# Substitutions in a minibinder against a BamD-like protein

The starting design is a helical minibinder of 75 residues, set against an outer membrane lipoprotein BamD-like domain-containing protein from Ignavibacteriota. All structures and outcomes here are computed predictions for the interface, not measurements.

Target sequence, possibly a single domain: MKKAATLLTLSLLLFSACNSNKDKELLESANAKANAKNYSEALKDYQKIIDDYSSSDNAAESYFAIAAMYHMYQIPNISNEESLKKAIGYYHKLYEEFPKNEKSSKALFMAAFIEANELKKIDDARKSYETFLKEYPNHELASQAKIELGNLGKTPEEILQNRTASK

Starting design: EIIEELLDEFDDDDDDSSDDILDIFESLPLEKLLELAEEVIEAIVEAKKSGSPSKRRKAMKIYYKLVYVIVMQSS

In silico complex, binder last:
Amino acid sequence: MKKAATLLTLSLLLFSACNSNKDKELLESANAKANAKNYSEALKDYQKIIDDYSSSDNAAESYFAIAAMYHMYQIPNISNEESLKKAIGYYHKLYEEFPKNEKSSKALFMAAFIEANELKKIDDARKSYETFLKEYPNHELASQAKIELGNLGKTPEEILQNRTASK
Amino acid sequence: EIIEELLDEFDDDDDDSSDDILDIFESLPLEKLLELAEEVIEAIVEAKKSGSPSKRRKAMKIYYKLVYVIVMQSS
């Protein structure tokens, strides 16, 4: 077991030295740290991917992972409001830098949702949902984005009443 | 049902409770998550009718986590 694992590890190192998978290996390390709830150390690895591999899809993945950690309040020593503002910033940056990446539509939708519902920044949320619908009109979430846009500023009671009336 | 159980057990100040809720939602298919979203909105409204601000805050936080998981599972 140990001898076989050692030989496999050495083979992987030699294989890695022959190709440019450094950002993938760093992403796997960051994901493992996040899965172990070592969020602050995962953040460092994700940020290094963004800094050193800025054009990679793994940088896009890293933007999303950082945004999600801030969104779930997993990064310590900041207020909930500051954590949500950082989450929005990383979600928007993902869309801006990688508009065709598969996670960018989710990021923009998630930023809009935080702006509307958790931070009550209705004008920002309107812009974010409108951008989502313009850029991703055929996305699975497009119909939900239209609903959320129409519900901006409404209470849960108003939303529920409107759903009944629309049916 | 799941939402009623979560409202009874959820401590909005407890990080472990928050992680448990995400784990439950991540184990569910998207169709079920969408059904739960409608149930949670109803729970938010009902909590106000029953005069329970604490239950309403819990239901709101559960809703935010549910939407997070719904978006993660979308294609």
């Amino acid at each position: 077991m140990k001898k076989a694992a050692t030989l496999l590890t050495l083979s992987l190192l030699l294989f890695s030295a022959c190709n440019s998978n450094k950002d993938k290996e760093l992403l796997e390390s960051a994901n493992a740290k996040a899965n172990a709830k070592n969020y602050s150390e995962a953040l460092k690895d994700y940020q290094k991917i963004i800094d050193d591999y800025s054009s990679s899809d793994n940088a896009a993945e890293s933007y999303f992972a950082i945004a999600a950690m801030y969104h779930m309040y997993q990064i310590p020593n900041i207020s909930n409001e500051e954590s949500l503002k950082k989450a929005i910033g990383y979600y928007h940056k993902l869309y801006e830098e990688f508009p065709k990446n598969e996670k960018s539509s989710k990021a923009l939708f998630m930023a809009a949702f935080i702006e509307a519902n958790e931070l009550k920044k209705i004008d920002d949320a309107r812009k974010s949902y409108e951008t989502f619908l313009k850029e991703y009109p055929n996305h699975e979430l497009a119909s939900q984005a239209k609903i959320e846009l129409g519900n901006l500023g409404k209470t849960p009671e108003e939303i529920l009443q409107n759903r009944t009336a629309s049916k | 049902e799941i939402i009623e159980e979560l409202l009874d057990e959820f401590d909005d100040d407890d990080d472990d409770s928050s992680d448990d809720i995400l784990d439950i939602f991540e184990s569910l298919p998207l169709e079920k998550l969408l059904e739960l979203a409608e149930e949670v909105i109803e729970a938010i409204v009902e909590a106000k009718k029953s005069g329970s601000p604490s239950k309403r805050r819990k239901a709101m936080k559960i809703y935010y986590k549910l939407v997070y998981v719904i978006v993660m599972q979308s294609s």

The binder's helix 4 supplies much of the interface. Its Y63, Y64 and V67 gather around target F113, while its Y68, V71 and M72 cover a neighbouring surface that includes target F64, F109 and M110. Binder helix 3 rests against target P156, E157 and L160, and the binder's tail reaches the target loop at E140 and L141. Salt bridges join binder R56 to target E157 and binder D19 to target K37.

Each mutant is built on and compared with the reference, the best design so far.

## Mutant 1: K48->F

Binder K48, in helix 3, only grazes target E157. The prediction for K48->F is that binding goes down. The ring lies against target P156 and E157, but binder I44 and E42 lose their contacts with target P156 and L160, and binder D19 loses its salt bridge. The added bulk may displace its neighbours.

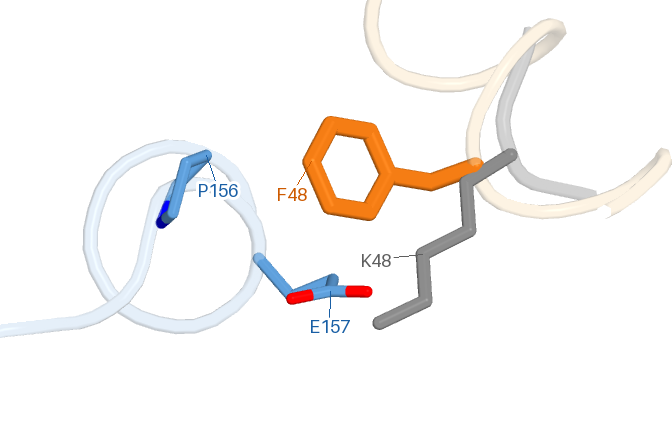
K48->F beside target P156 and E157, with the old side chain gray, the new one orange and target residues blue. Each close-up shows one of several predicted models, with close polar atoms joined by dashes; the text follows the consensus of the predictions, so the two can differ.

## Mutant 2: Y64->H

Binder Y64, in helix 4, sits against target F113, N117 and E118 and hydrogen-bonds to the N117 backbone. On this prediction, Y64->H would make binding weaker. Histidine touches target L84, F113 and E118 and hydrogen-bonds to E118, but leaves N117. The binder's R56 salt bridge also goes. The shorter side chain probably cannot reach as far as the tyrosine hydroxyl.

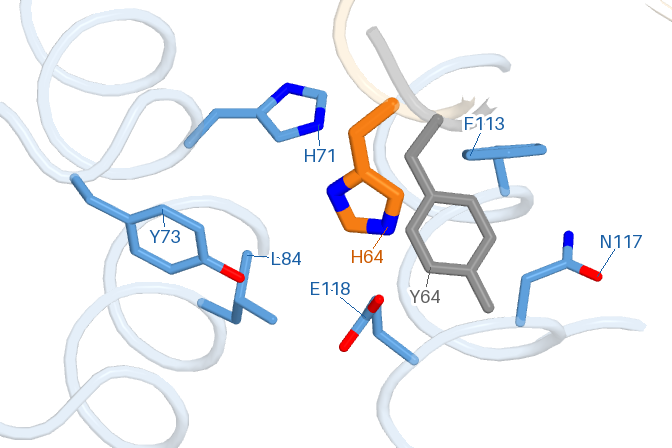
Y64->H among target L84, F113, N117 and E118.

## Mutant 3: I44->L and S74->E

Binder I44, in helix 3, touches target P156. In the binder's tail, S74 touches target L141 and makes a backbone hydrogen bond with target K106. The predicted change in binding is a large decrease. The binder can no longer be placed reliably, so there are no contacts to explain the loss or assign it to either substitution.

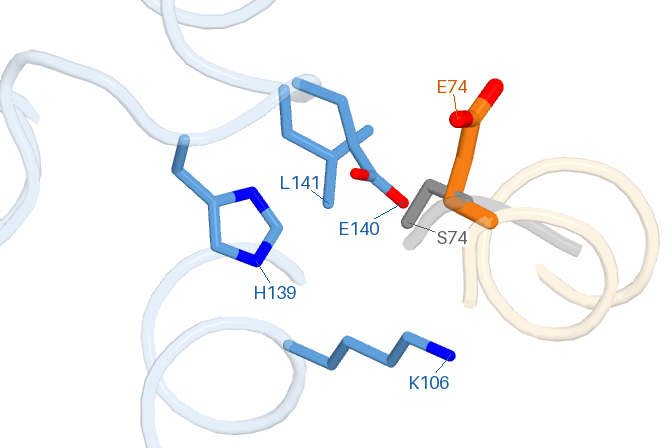
S74->E near target K106, H139, E140 and L141.

## Mutant 4: R56->E and Y63->F

In binder helix 4, R56 pairs with target E157 and Y63 leans on target F113. Predicted binding with these substitutions worsens sharply. E56 finds no lasting partner, and F63 only brushes target F113. Reversing a charge opposite a glutamate is a plausible cost, though the reduced aromatic contact may matter too.

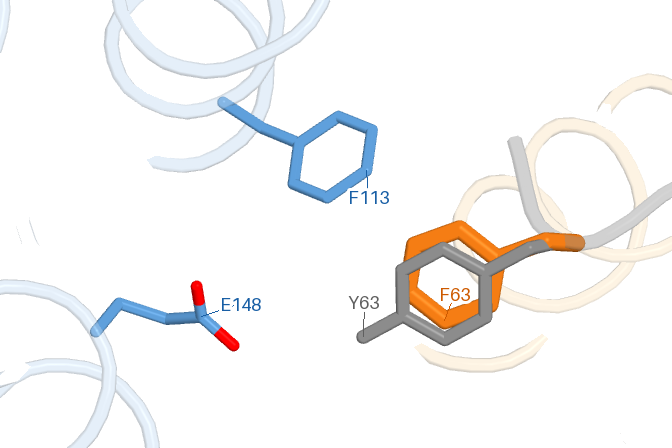
Y63->F with target F113 and E148.

## Mutant 5: S75->R

S75, the binder's last residue, makes a backbone hydrogen bond with target E140. The computed call for S75->R is that binding stays about flat, and the reference is unchanged. Arginine makes backbone hydrogen bonds with target H139 and E140, and binder D16 pairs with target K37. An attachment through the main chain probably depends little on the side chain.

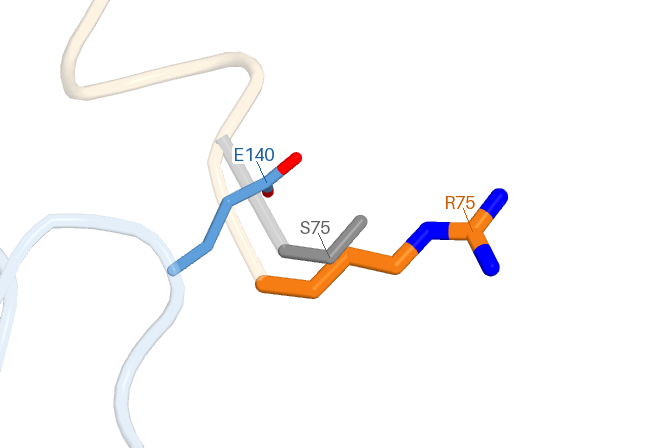
S75->R next to target E140.

## Mutant 6: D15->E and M72->L

Binder D15, in helix 2, has no lasting target contact. Binder M72, in helix 4, touches target F64 and makes a backbone hydrogen bond with target K106. On this prediction, the pair would make binding stronger, and the mutant becomes the reference.

Leucine keeps those contacts and adds target M110, while E15 remains unengaged. Binder D16 also pairs with target K37, as it does without benefit in mutant 5. A better hydrophobic fit for the branched leucine is the likelier explanation, but neither substitution is tested alone.

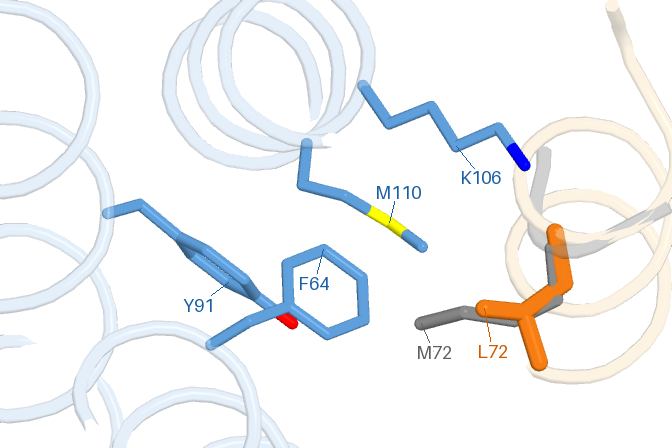
M72->L among target F64, Y91, K106 and M110.

## Mutant 7: Y64->H

In the new reference, binder Y64 still meets target F113, N117 and E118. The modelled change in binding for Y64->H is a large decrease. Histidine again trades the hydrogen bond to the target's N117 backbone for one to E118. With no contacts lost elsewhere, this points more directly to the value of reaching N117.

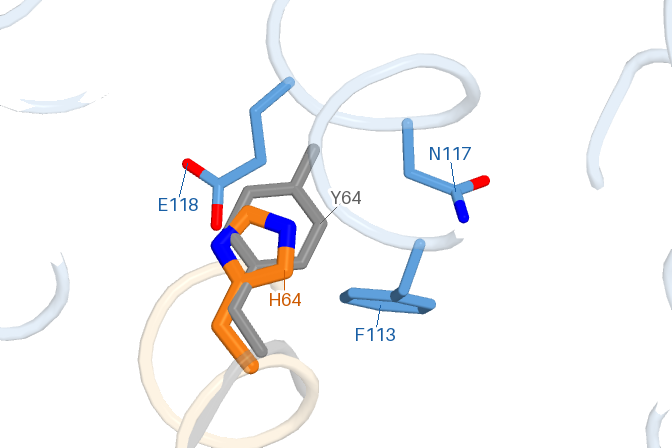
Y64->H with target F113, N117 and E118.

## Mutant 8: R56->L

Binder R56 forms the salt bridge with target E157. Predicted binding with R56->L worsens. Leucine makes no stable contact, although binder K48 takes over the pairing with E157 and binder I41 reaches target L160. These gains apparently fall short of replacing the arginine, whose loss may also contribute in mutant 4.

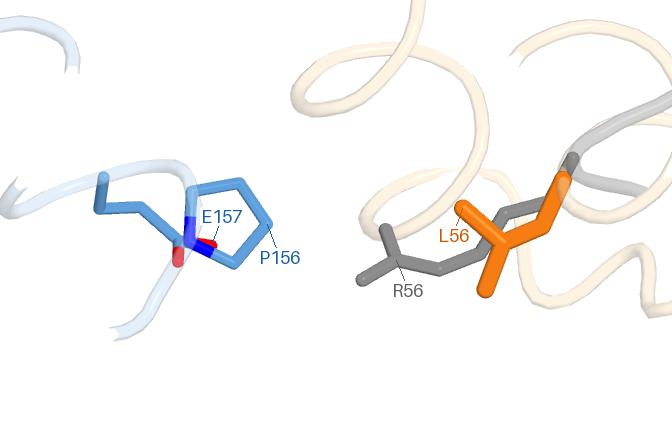
R56->L near target P156 and E157.

## Mutant 9: S75->N

Binder S75 holds target E140 through a backbone hydrogen bond. For S75->N, predicted binding is essentially flat, and the substitution is not kept. Asparagine bonds to E140 main chain to main chain, as arginine does, again suggesting that the side chain matters little.

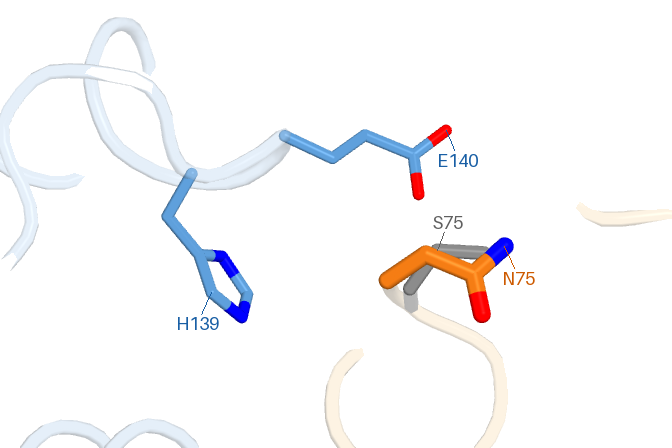
S75->N beside target H139 and E140.

## Mutant 10: L22->Y and K48->F

Binder L22, in helix 2, rests on target M72, and binder K48 skims target E157. On this prediction, the pair would make binding much weaker. Y22 stays on target M72 and F48 meets target P156, but the binder's salt bridges to target K37 disappear and its E42 leaves target L160. The resemblance to mutant 1 casts suspicion on F48, without excluding a part for Y22.

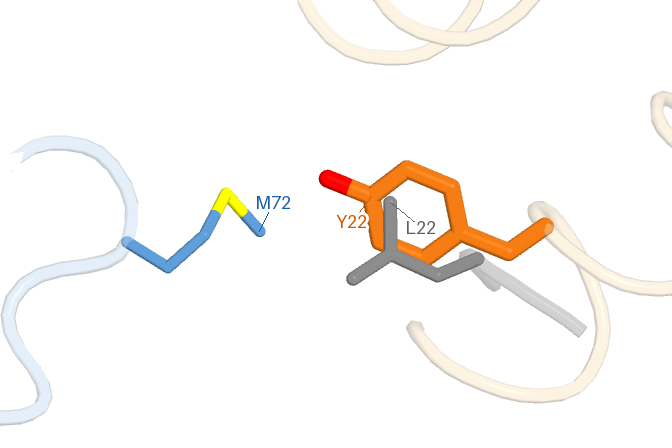
L22->Y against target M72.

## Mutant 11: L22->Y and Y68->T

Binder L22 touches target M72, and binder Y68, in helix 4, spans target A68, M72 and M110. The computed change in binding is a large decrease. Y22 keeps its partner, while T68 touches only target H71 and M110. The whole binder shifts, and its V45 leaves target P156. Threonine may be too small to fill the space that the ring vacates.

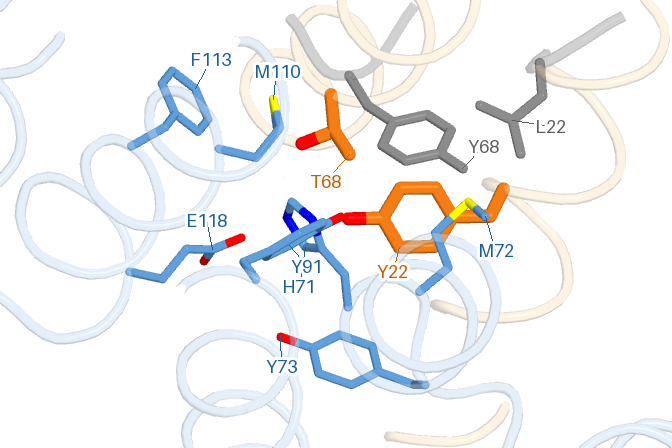
Y68->T and L22->Y with target H71, M72, Y73 and M110.

## Mutant 12: V67->F

Binder V67, in helix 4, touches only target F113. Predicted binding with V67->F improves, and this mutant becomes the reference, carrying E15 and L72 with it.

The ring reaches target F109 and Q144 as well as F113. Binder L30, L34 and I70 gain contacts with target E140, Q144 and L141, respectively, although binder Y68 leaves target A68. Valine probably underfills this aromatic patch, and the larger ring appears to bury more of it while settling nearby binder residues against the target.

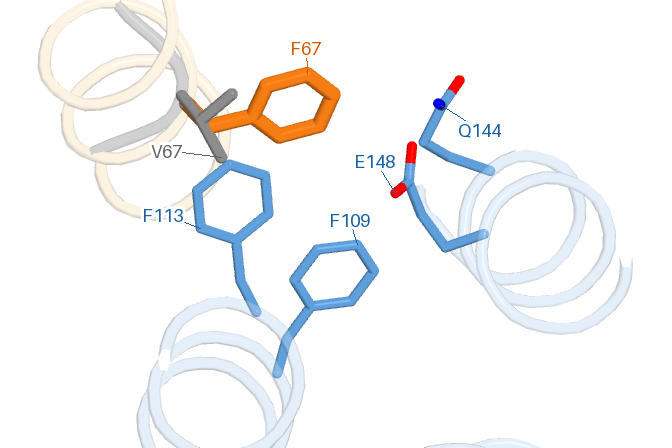
V67->F among target F109, F113, Q144 and E148.

## Mutant 13: V45->E and Y64->H

Binder V45, in helix 3, sits on target P156, E157 and L160, and binder Y64 on target F113, N117 and E118. The prediction for the pair is that binding goes far down. E45 leaves target P156 and brings a negative charge close to target E157, whose bridge to binder R56 breaks. H64 again misses target N117. Charge repulsion may add to the histidine's cost, but its share is unknown.

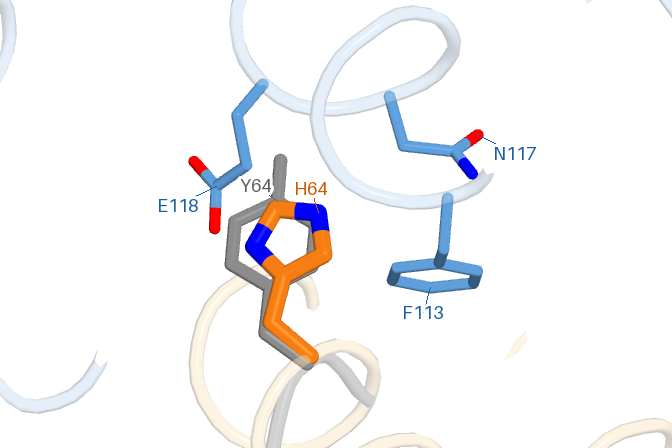
Y64->H beside target F113, N117 and E118.

## Mutant 14: L22->Y and Y68->T

In this reference, binder L22 only grazes target M72, and binder Y68 covers target H71, M72 and M110. As modelled, the pair would make binding much weaker. Y22 touches target M72 and Y73, but T68 loses target M72. The binder shifts again, giving up the contacts of its L30 and L34, which suggests that Y68 helps set its position.

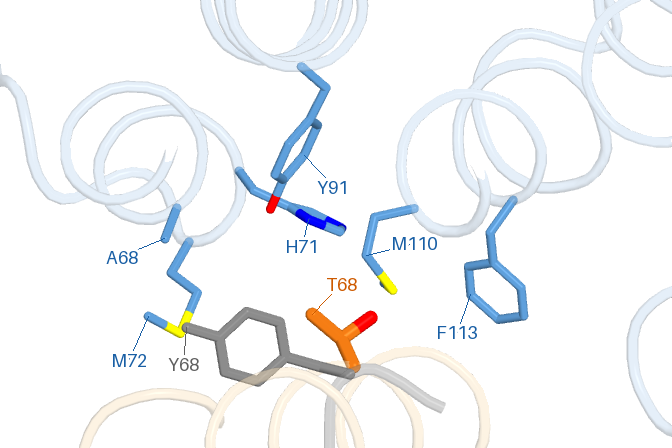
Y68->T among target A68, H71, M72 and M110.

## Mutant 15: L22->Y

Binder L22, in slight contact with target M72, now changes alone. The predicted change in binding is about none, so the reference stays. Tyrosine makes fuller contact with target M72 to no evident benefit. Because it is tolerated on the same reference as mutant 14, Y68->T is the likely source of that loss.

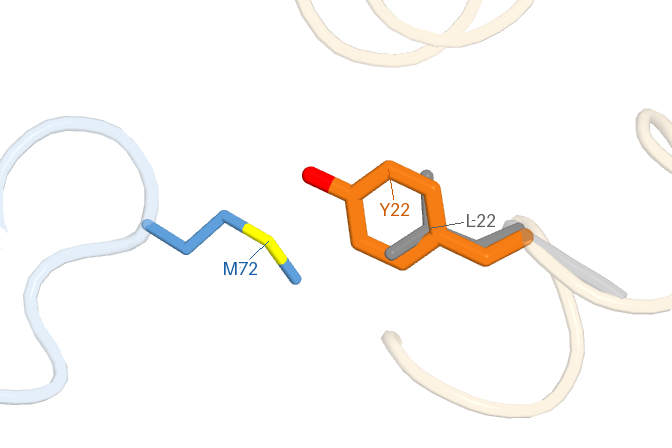
L22->Y next to target M72.

## Mutant 16: D19->K and M60->T

Binder D19, in helix 2, pairs with target K37, while binder M60, in helix 4, has no regular partner. Predicted binding with the pair roughly holds, and neither substitution is kept. Neither new residue engages the target consistently. The lost salt bridge seems dispensable, perhaps because water competes for these charges.

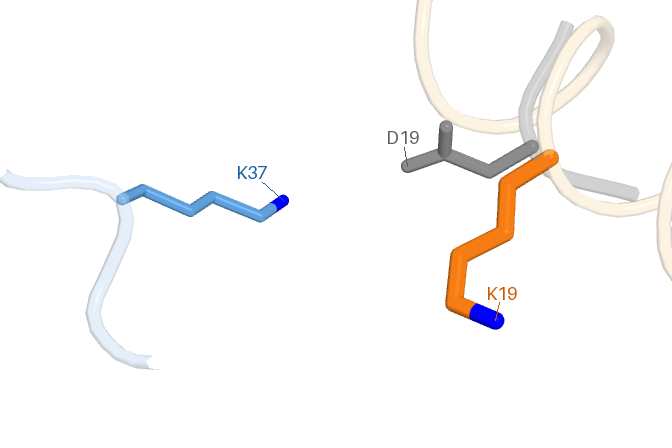
D19->K near target K37.

## Mutant 17: E42->Q and V45->A

In binder helix 3, E42 touches target L160 and pairs with target R163, while V45 covers target P156, E157 and L160. The computed call is that binding stays about flat, leaving the reference in place. Q42 keeps target L160 without the salt bridge, and A45 touches only target E157. Binder I41 picks up target P156 and L160, which may compensate for the smaller alanine.

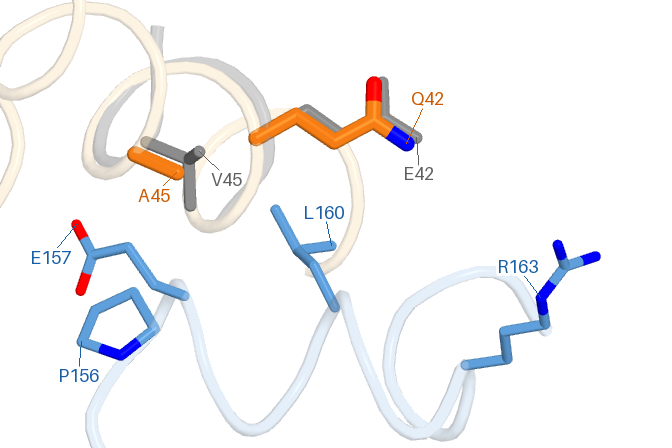
V45->A and E42->Q with target P156, E157, L160 and R163.

## The design with D15->E, V67->F and M72->L

The best design overall is mutant 12: EIIEELLDEFDDDDEDSSDDILDIFESLPLEKLLELAEEVIEAIVEAKKSGSPSKRRKAMKIYYKLFYVIVLQSS

It is predicted to bind far better than the starting design, and its interface is modelled with confidence.

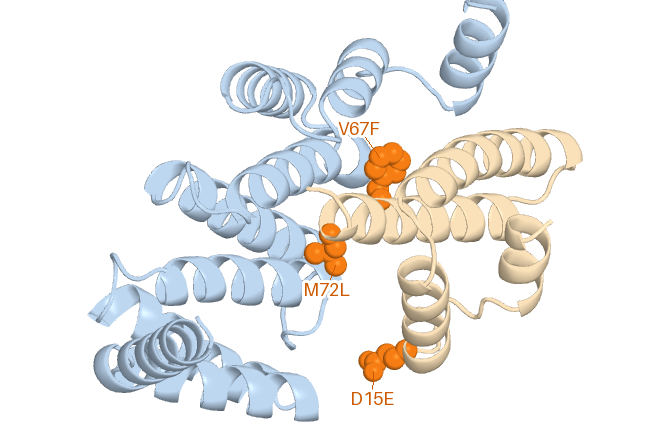
The final complex, with the target pale blue, the binder pale orange and the side chains from D15->E, V67->F and M72->L as orange spheres.

## What this target wants from a binder

The predictions favor large aromatic and hydrophobic side chains along binder helix 4, covering target F109, M110 and F113. On the binder, that means tyrosine at 64 to reach the target's N117 backbone, phenylalanine at 67 to fill the aromatic patch, and tyrosine at 68, apparently to hold the binder in position. Leucine at 72 is probably helpful, though its gain comes together with D15->E. Binder V71 shares this surface but is never varied.

Beside this core, the predictions favor arginine at binder 56, opposite target E157. They tolerate tyrosine at binder 22, arginine or asparagine at 75, and the pairs D19->K with M60->T and E42->Q with V45->A.

They disfavor histidine at binder 64, phenylalanine at 48, leucine at 56 and, by inference, threonine at 68. Glutamate at binder 45, 56 or 74 also warrants caution, although each appears only alongside another substitution. Overall, the predictions favor filling out the central hydrophobic surface while preserving the contacts that already seat the binder.